User: The target is a CheY-like receiver domain-containing protein from Shewanella, and the binder is a nanobody. Both chains are numbered sequentially from their first residue.
Target: MRILIADDDPVGIEVNKRLIYSYVNFNSINNAYIKTVSNGYEAVDSFRESLIAREPFDLIMLDRGMPCFNGEYALNKIRQLEQRSNYRVKPCHIIIVTSRSPSGDILTISNHCDSYLLKPISVPAIYKILANQTE
Starting nanobody: QVQLVESGGGLVQVGGSLRLSCVVSGSIDDDYVMGWYRQAPGKRREMVADILTSGSAGYAGSVKGRFTISRDNAKKTSYLQMNNVKPEDTGVYYCRLLGELSYWGQGTQVTVSS

Here is the predicted structure of the unmutated complex.
Amino acid sequence: MRILIADDDPVGIEVNKRLIYSYVNFNSINNAYIKTVSNGYEAVDSFRESLIAREPFDLIMLDRGMPCFNGEYALNKIRQLEQRSNYRVKPCHIIIVTSRSPSGDILTISNHCDSYLLKPISVPAIYKILANQTE
Amino acid sequence: QVQLVESGGGLVQVGGSLRLSCVVSGSIDDDYVMGWYRQAPGKRREMVADILTSGSAGYAGSVKGRFTISRDNAKKTSYLQMNNVKPEDTGVYYCRLLGELSYWGQGTQVTVSS
């Protein structure tokens, strides 16, 4: 199971990693891989590299509020890369994580993502997502 | 298990009105997006409207001003009020819940006749 976490807040990254490792350890999952990045550009670049290597991510967690290259930017670019790939890739599960639900371009987020979670992320919510990936 | 059940589809005359409902059952987090999508024969499924738990709503340009999405959080229900319907509104309408996972209803047919 290959996971990408994009969050500009080191505390946010550590919290999300602990949640995932707790699930992985509890279910005795082997070969879990977590890559972390701090902005949307790095997330897109890491995703592109994963397609080239033919080791695509199964799950991507994107913080919405990253500066400059935010989660919405990354979401749109990653979906574009999936559509244009010559390699048949199962669409990755993209989680948008946010601390608030402000009004805005809601259609952009909901149309492209698979999960929409408020911080702090609950253990049952992340468990449902991870269980869905291993079935 | 989370399940979505749509209702309210049917035949409606051009310029008429129709109200779709979607009831959610099962255990979910308290904050989720409800949405309506539609698919015409031979076309890709397109987003129509969505609404946050807060009541903040968004619409596709083709339906803005004619359709209204609303929700009753206590009943876990979303509504799509379709007014001044046009032939291009014909299709299968799907309810979507977006939270920890994405869940879809089975769809309900709306047919607009002249």
């Amino acid at each position: 199971m290959r996971i990408l976490i994009a969050d500009d807040d080191p505390v946010g990254i550590e919290v999300n990693k602990r949640l995932i490792y707790s699930y992985v350890n509890f279910n005795s999952i082997n070969n879990a891989y977590i890559k972390t990045v701090s902005n949307g550009y790095e997330a897109v670049d890491s995703f592109r590299e994963s397609l080239i290597a033919r080791e695509p991510f199964d799950l991507i967690m994107l913080d919405r509020g990253m500066p400059c290259f935010n989660g919405e930017y990354a979401l749109n670019k990653i979906r574009q890369l999936e559509q244009r790939s010559n390699y048949r890739v199962k669409p990755c599960h993209i989680i948008i994580v946010t601390s608030r639900s402000p009004s805005g371009d809601i259609l952009t987020i909901s149309n492209h993502c698979d999960s929409y979670l408020l911080k702090p992320i609950s253990v049952p919510a992340i468990y449902k997502i991870l269980a869905n990936q291993t079935e | 298990q989370v399940q979505l059940v749509e209702s309210g589809g049917g035949l409606v005359q051009v310029g008429g009105s129709l109200r779709l409902s979607c009831v959610v059952s099962g255990s979910i987090d308290d904050d989720y997006v409800m949405g309506w999508y539609r698919q015409a024969p031979g076309k890709r499924r397109e987003m129509v409207a969505d609404i946050l738990t807060s009541g903040s709503a968004g619409y596709a340009g083709s339906v803005k001003g004619r359709f209204t999405i609303s929700r009753d959080n206590a009943k876990k229900t979303s509504y799509l009020q379709m007014n001044n319907v046009k032939p291009e509104d014909t299709g299968v309408y799907y309810c979507r819940l977006l939270g920890e996972l994405s869940y879809w209803g089975q769809g309900t047919q709306v047919t607009v006749s002249s």

Expert: Every structure and every effect discussed here is computed, not measured: a structure prediction model rates each interface, and the ratings are compared.

User: The first mutant has proline in place of Tyr59, in CDR2, plus glycine in place of Arg96 and alanine in place of Gly99, both in CDR3. How does it compare with the starting design?

Expert: It underperforms in silico, so the starting design remains the current lead. The model doesn't settle on a trustworthy pose for either version, so no contact can be said to be lost. One plausible factor is Arg96, since glycine removes its positive charge and its whole side chain. With three substitutions made together, though, the blame can't be assigned.

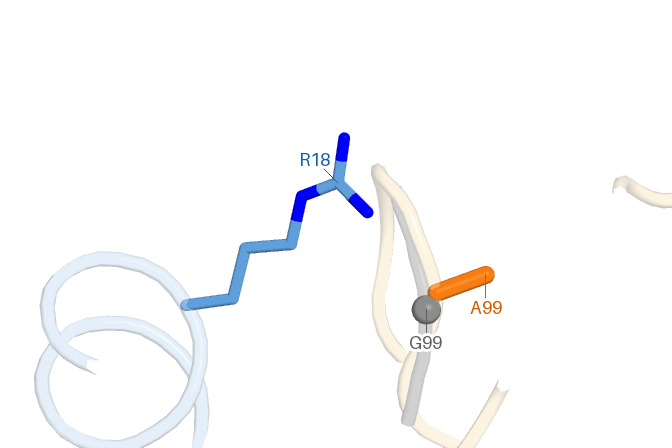
Alanine in place of Gly99, with the old side chain gray, the new one orange and the target's Arg18 blue, and the old binder laid onto the new pose. Here and below, any dashes link polar atoms that lie close in one sampled model; the text goes by what most predictions agree on, which may be fewer bonds.

User: Next, still from the starting design: threonine in place of Ile28 in CDR1, tyrosine in place of Gly58 in CDR2, and aspartate in place of Glu100 in CDR3. What does that do?

Expert: The predicted effect is negative, and none of the three is kept. Aspartate preserves the negative charge of Glu100 but is shorter, which may cost some reach. That is only a guess, because the poses before and after are too uncertain to show what any of these residues touches.

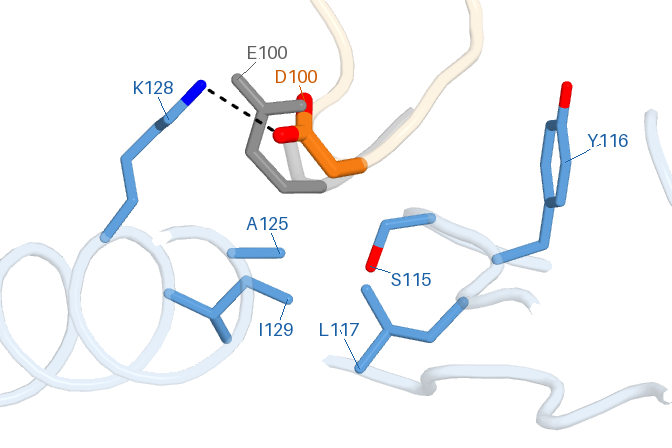
Aspartate in place of Glu100, near the target's Ser115, Tyr116, Leu117, Ala125, Lys128 and Ile129.

User: Now valine in place of Leu52 and arginine in place of Tyr59, both in CDR2, with phenylalanine in place of Arg96 in CDR3?

Expert: This mutant is a poorer predicted binder than the current lead, which stays unchanged. Phenylalanine fills space at position 96 but, like glycine, carries no positive charge, and that may matter. The contacts are unresolved on both sides of the comparison, and the two CDR2 substitutions could be contributing just as much.

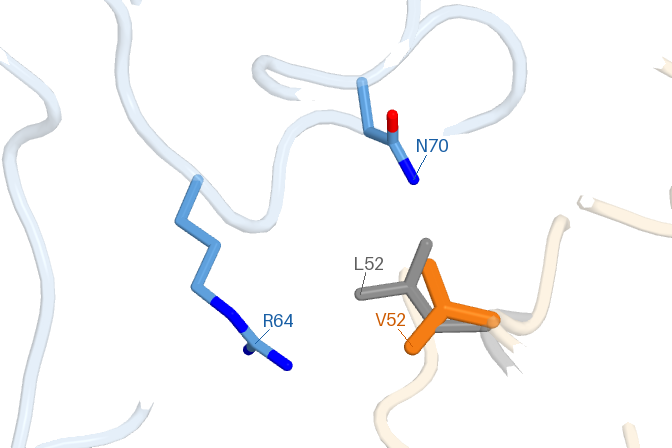
Valine in place of Leu52, with the target's Arg64 and Asn70 drawn and the old binder laid onto the new pose.

User: What about a single substitution near the end of CDR3, methionine in place of Tyr103?

Expert: It is predicted to be deleterious. Here only one residue changes, so the effect belongs to it. Methionine is greasy and flexible but lacks tyrosine's aromatic ring and hydroxyl group, and one or both probably help at this position. Whether they help by touching the target or by shaping the loop can't be read from such an uncertain pose. Tyr103 stays.

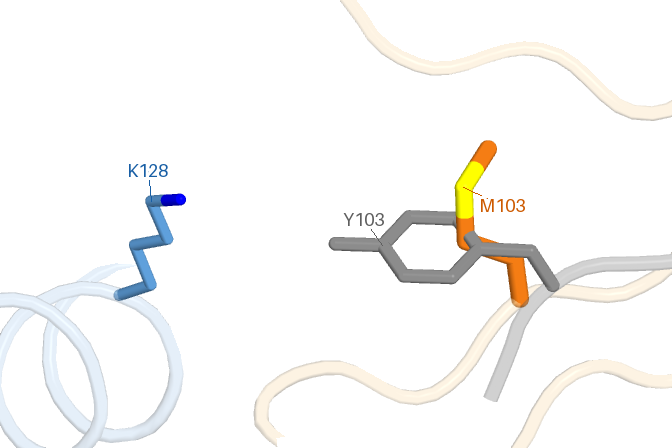
Methionine in place of Tyr103, near the target's Lys128.

User: Glycine in place of Asp50 in CDR2, with glutamine in place of Arg96 and isoleucine in place of Leu98 in CDR3?

Expert: The modelled interaction gets weaker, and the lead keeps all three original residues. Glutamine is polar and fairly long, but it is uncharged, so the result fits the idea that position 96 needs a positive charge. It doesn't prove it: Asp50 loses its side chain in the same mutant, Leu98 changes shape, and no dependable contacts separate the three.

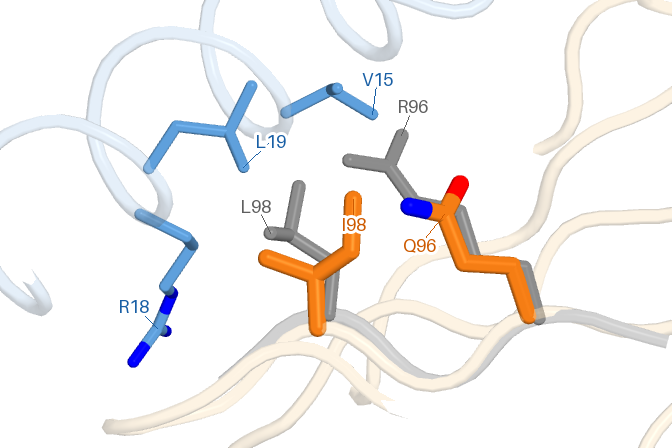
Isoleucine in place of Leu98 and glutamine in place of Arg96, with the target's Val15, Arg18 and Leu19 drawn and the old binder laid onto the new pose.

User: Then take Leu98 by itself, with phenylalanine in its place.

Expert: The current lead outperforms this mutant in silico, so Leu98 is retained. Phenylalanine is also hydrophobic, which suggests that greasiness alone isn't enough and that the larger, flat ring may fit less well. The model offers no firm contacts to check that against.

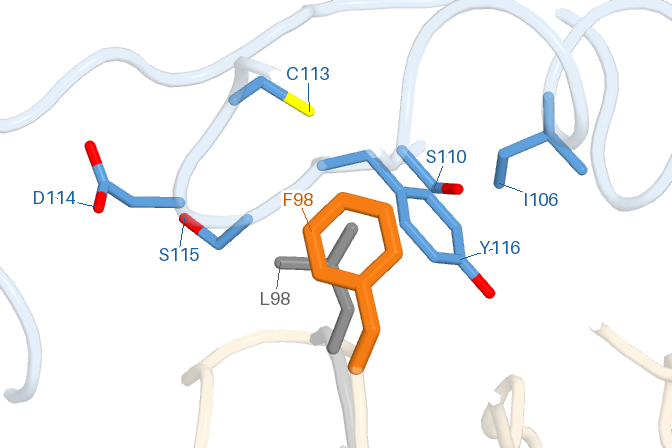
Phenylalanine in place of Leu98, near the target's Ile106, Ser110, Cys113, Asp114, Ser115 and Tyr116.

User: And tyrosine in place of Gly58 in CDR2, this time alone?

Expert: Its predicted effect is negative too. This isolates a substitution that was earlier mixed with two others, and it is unfavorable without them. A bulky aromatic side chain may simply not suit this position, although the unsettled pose gives no direct evidence of a clash. Glycine remains at 58.

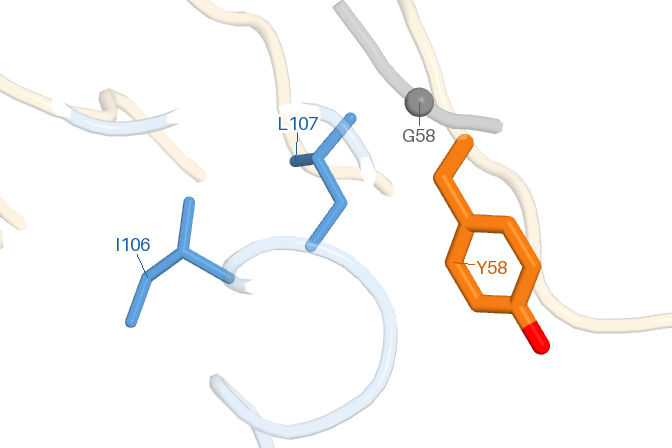
Tyrosine in place of Gly58, near the target's Ile106 and Leu107.

User: Aspartate in place of Gly99, in the middle of CDR3?

Expert: It is a poorer predicted binder, and Gly99 stays in the lead. Glycine has no side chain, so aspartate adds both bulk and a negative charge where there was neither, and either could disturb the loop. The contacts can't tell us which, as they aren't reliably placed before or after.

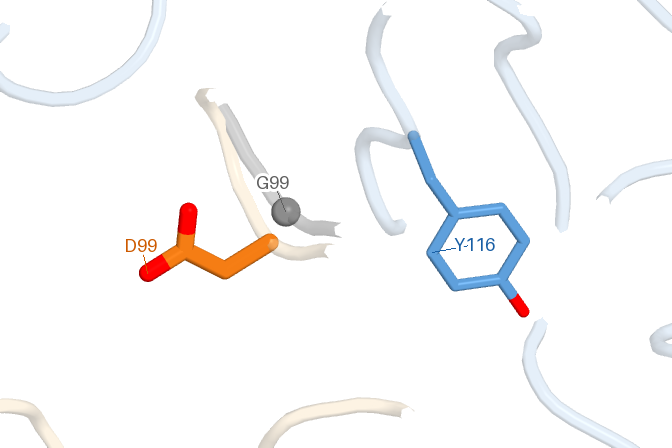
Aspartate in place of Gly99, near the target's Tyr116.

User: Serine in place of Arg96, with nothing else changed?

Expert: This is predicted to be deleterious. Serine is small, polar and uncharged, and with no other substitution present the loss can be pinned on position 96. Losing arginine's length and positive charge is the likely reason, though the model shows no settled contact that would confirm it. The lead keeps Arg96.

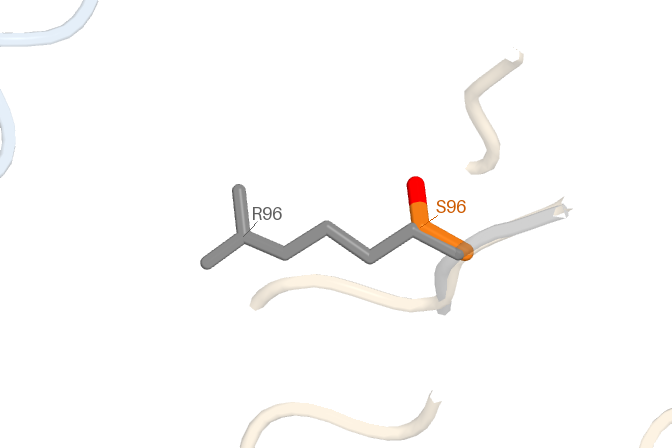
Serine in place of Arg96, with the old binder laid onto the new pose and no target residue close enough to be drawn.

User: Back to Leu98, now with aspartate in its place?

Expert: The modelled interaction weakens relative to the lead. Aspartate puts a negative charge where a hydrophobic side chain stood, a poor exchange if the position faces a greasy surface. That remains an inference, since neither pose is firm enough to show the surroundings. Leucine is kept.

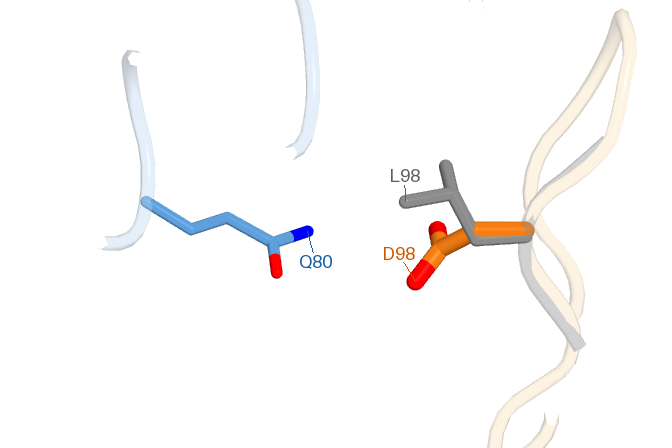
Aspartate in place of Leu98, with the target's Gln80 drawn and the old binder laid onto the new pose.

User: Phenylalanine in place of Asp31 in CDR1, together with histidine in place of Gly99 and glutamine in place of Glu100 in CDR3?

Expert: The trio underperforms in silico, and the lead doesn't change. Glutamine is about as long as glutamate but has no negative charge, so the charge at position 100 may be useful. Histidine also places a side chain at Gly99, and Asp31 changes character entirely, so the cause stays open. The contacts don't resolve it.

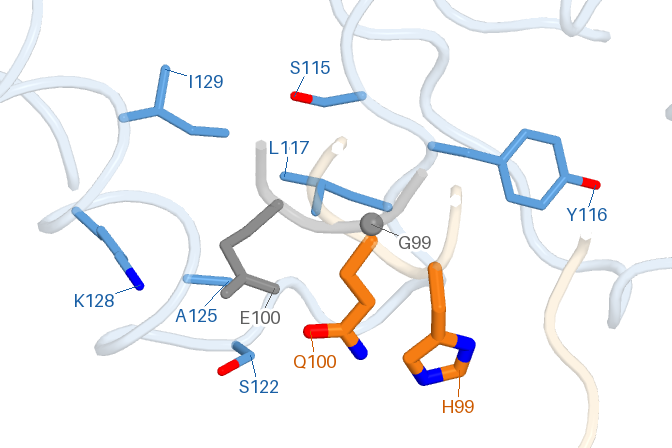
Glutamine in place of Glu100 and histidine in place of Gly99, near the target's Ser115, Tyr116, Leu117, Ser122, Ala125, Lys128 and Ile129.

User: Tyrosine in place of Arg96, alone?

Expert: The predicted effect is negative. Tyrosine is large and can form hydrogen bonds, yet it doesn't make up for arginine, which again points to the positive charge as the likely missing feature. No reliable contact is available before or after to test that. Arg96 is carried forward.

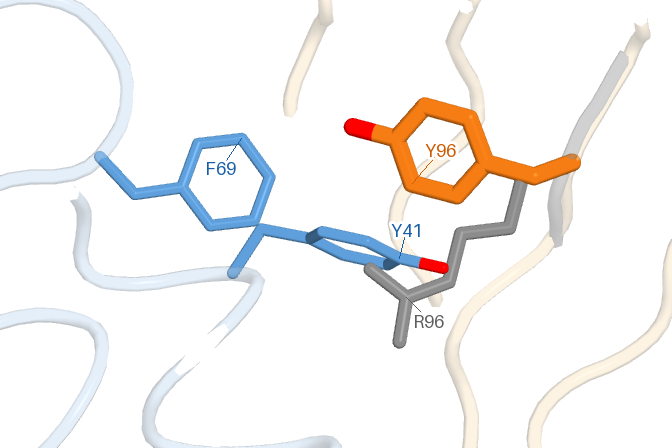
Tyrosine in place of Arg96, with the target's Tyr41 and Phe69 drawn and the old binder laid onto the new pose.

User: Three in CDR2: arginine in place of Asp50, threonine in place of Ile51 and isoleucine in place of Ala57?

Expert: This mutant is a poorer predicted binder than the lead, so none of the three is adopted. Arginine reverses the charge at position 50, a drastic change that could well be harmful. The other two can't be cleared or blamed, because they were never separated from it here and the poses give no secure contacts.

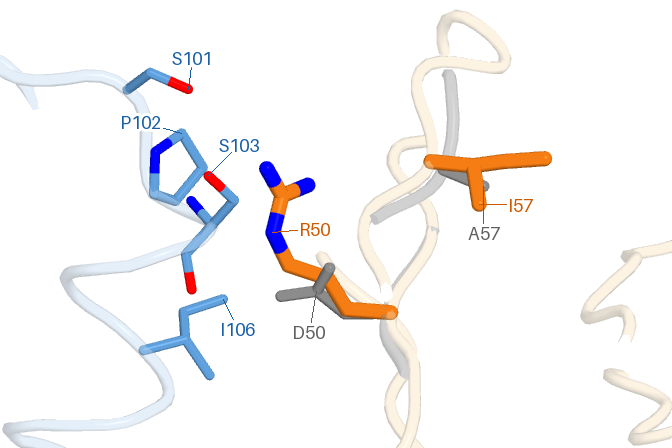
Arginine in place of Asp50 and isoleucine in place of Ala57, with the target's Ser101, Pro102, Ser103 and Ile106 drawn and the old binder laid onto the new pose.

User: Glycine in place of Asp31 in CDR1, with tyrosine in place of Leu52 and proline in place of Gly58 in CDR2?

Expert: It is predicted to be deleterious as a set. Proline is rigid where glycine is flexible, which might distort CDR2, but the other two substitutions are equally possible causes. The contacts don't explain the result, and the lead is still the starting sequence.

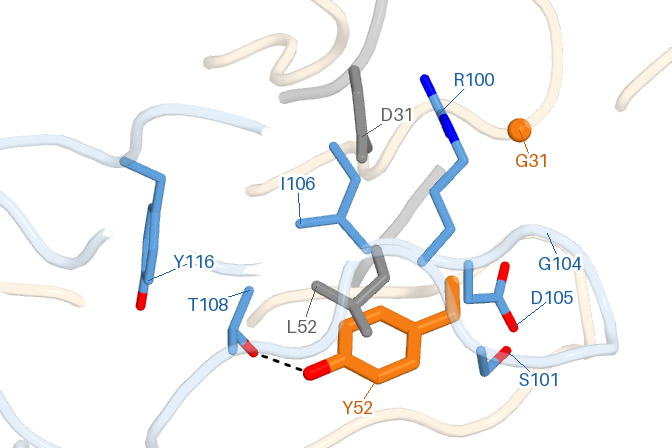
Tyrosine in place of Leu52 and glycine in place of Asp31, near the target's Arg100, Ser101, Gly104, Asp105, Ile106, Thr108 and Tyr116.

User: Aspartate in place of Leu52 in CDR2, as a single substitution?

Expert: This one outperforms the lead in silico, and Asp52 is carried forward. The contacts don't say why: leucine's were never reliably placed, and aspartate has no steady contact with the target in the new model. At most, the result suggests that position 52 has no need of a greasy side chain.

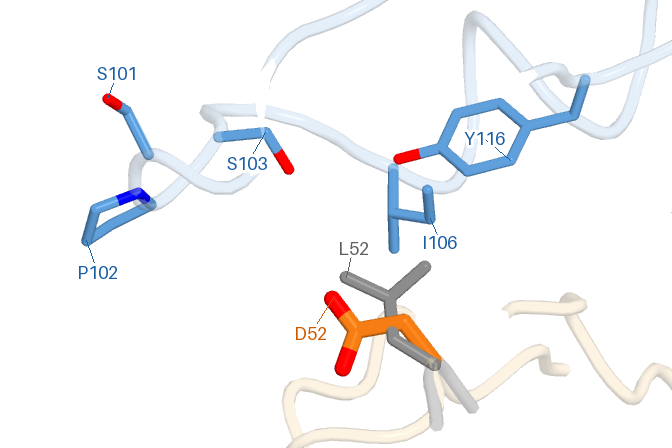
Aspartate in place of Leu52, near the target's Ser101, Pro102, Ser103, Ile106 and Tyr116.

User: On top of Asp52, try isoleucine in place of Asp31 in CDR1, with isoleucine in place of Ala57 and lysine in place of Gly58 in CDR2.

Expert: The modelled interaction gets much stronger, and all three join Asp52 in the lead. Before the change, Asp31 rests against the target's Leu118, while Ala57 and Gly58 only graze its Ile106. Afterwards Ile31 has no steady contact, Ile57 lightly meets the target's Leu107, and Lys58 lies firmly against that same leucine.

The binder also shifts in its predicted pose. Its Tyr32 gains contacts with the target's Pro102, Ile106 and Tyr116, while Val33 gives up Tyr116 and Met47 gives up Leu107 and Ser110. The longer side chains at 57 and 58 probably offer more surface to Leu107, but the three substitutions arrive together, so none can claim the gain.

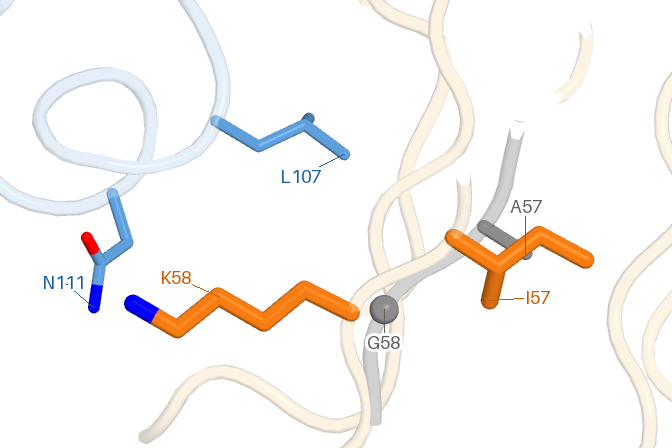
Lysine in place of Gly58 and isoleucine in place of Ala57, near the target's Leu107 and Asn111, with the old binder laid onto the new pose.

User: Which design is best overall, and what does it look like?

Expert: The last mutant is, with Ile31, Asp52, Ile57 and Lys58. It is a far better predicted binder than the starting design, and its modelled interface is moderately confident.
Final nanobody: QVQLVESGGGLVQVGGSLRLSCVVSGSIDDIYVMGWYRQAPGKRREMVADIDTSGSIKYAGSVKGRFTISRDNAKKTSYLQMNNVKPEDTGVYYCRLLGELSYWGQGTQVTVSS

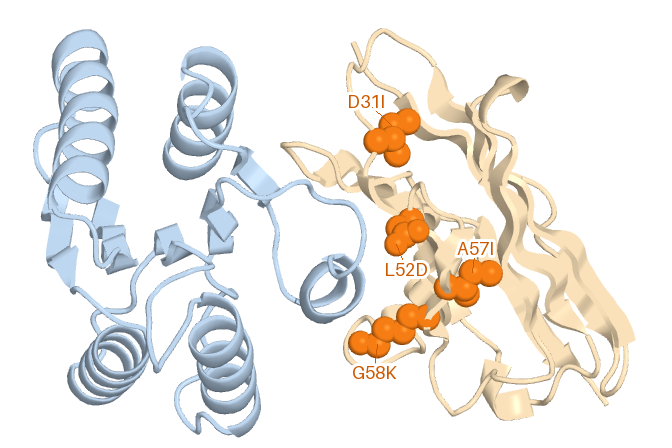
The whole final complex, with the target pale blue, the binder pale orange and the side chains that differ from the start shown as orange spheres.

User: So what does this target want from a binder?

Expert: The predictions favor a CDR3 that keeps its original character. In the final model, Arg96 uses its side chain to hydrogen-bond to the backbone of the target's Ser110 and Cys113. Every replacement tried there is unfavorable, including serine and tyrosine alone, so a long, positively charged side chain looks best. Leu98 sits against the target's Ser110, Ser115 and Tyr116; phenylalanine and aspartate each do worse alone, so leucine is the choice to keep.

Glu100 pairs backbone to backbone with the target's Tyr116 and lies against Leu117 and Ala125. Its replacements were tested only in combinations, so the case for glutamate is weaker. Leu101 covers the target's Lys128 and Ile129, and Ser102 hydrogen-bonds to Asp114; neither was varied. Gly99 and Tyr103 are also best left alone, since aspartate at 99 and methionine at 103 are unfavorable singly.

In CDR1, Tyr32 offers an aromatic surface to the target's Pro102, Ile106 and Tyr116, and Val33 a small greasy one to Ile106, Leu107 and Ser110. In CDR2, Asp50 hydrogen-bonds to Ser110, so an acidic residue is sensible, though its replacements were never tested alone. Aspartate is favored at 52, where it meets Leu107 in the final model.

Lysine at 58 also rests on Leu107 and belongs to the best combination, whereas tyrosine there should be avoided. Isoleucine at 31 and 57 is less certain: both come with that combination, and isoleucine at 57 also appears in an unfavorable one. Testing 31, 57 and 58 separately would show which of them matters.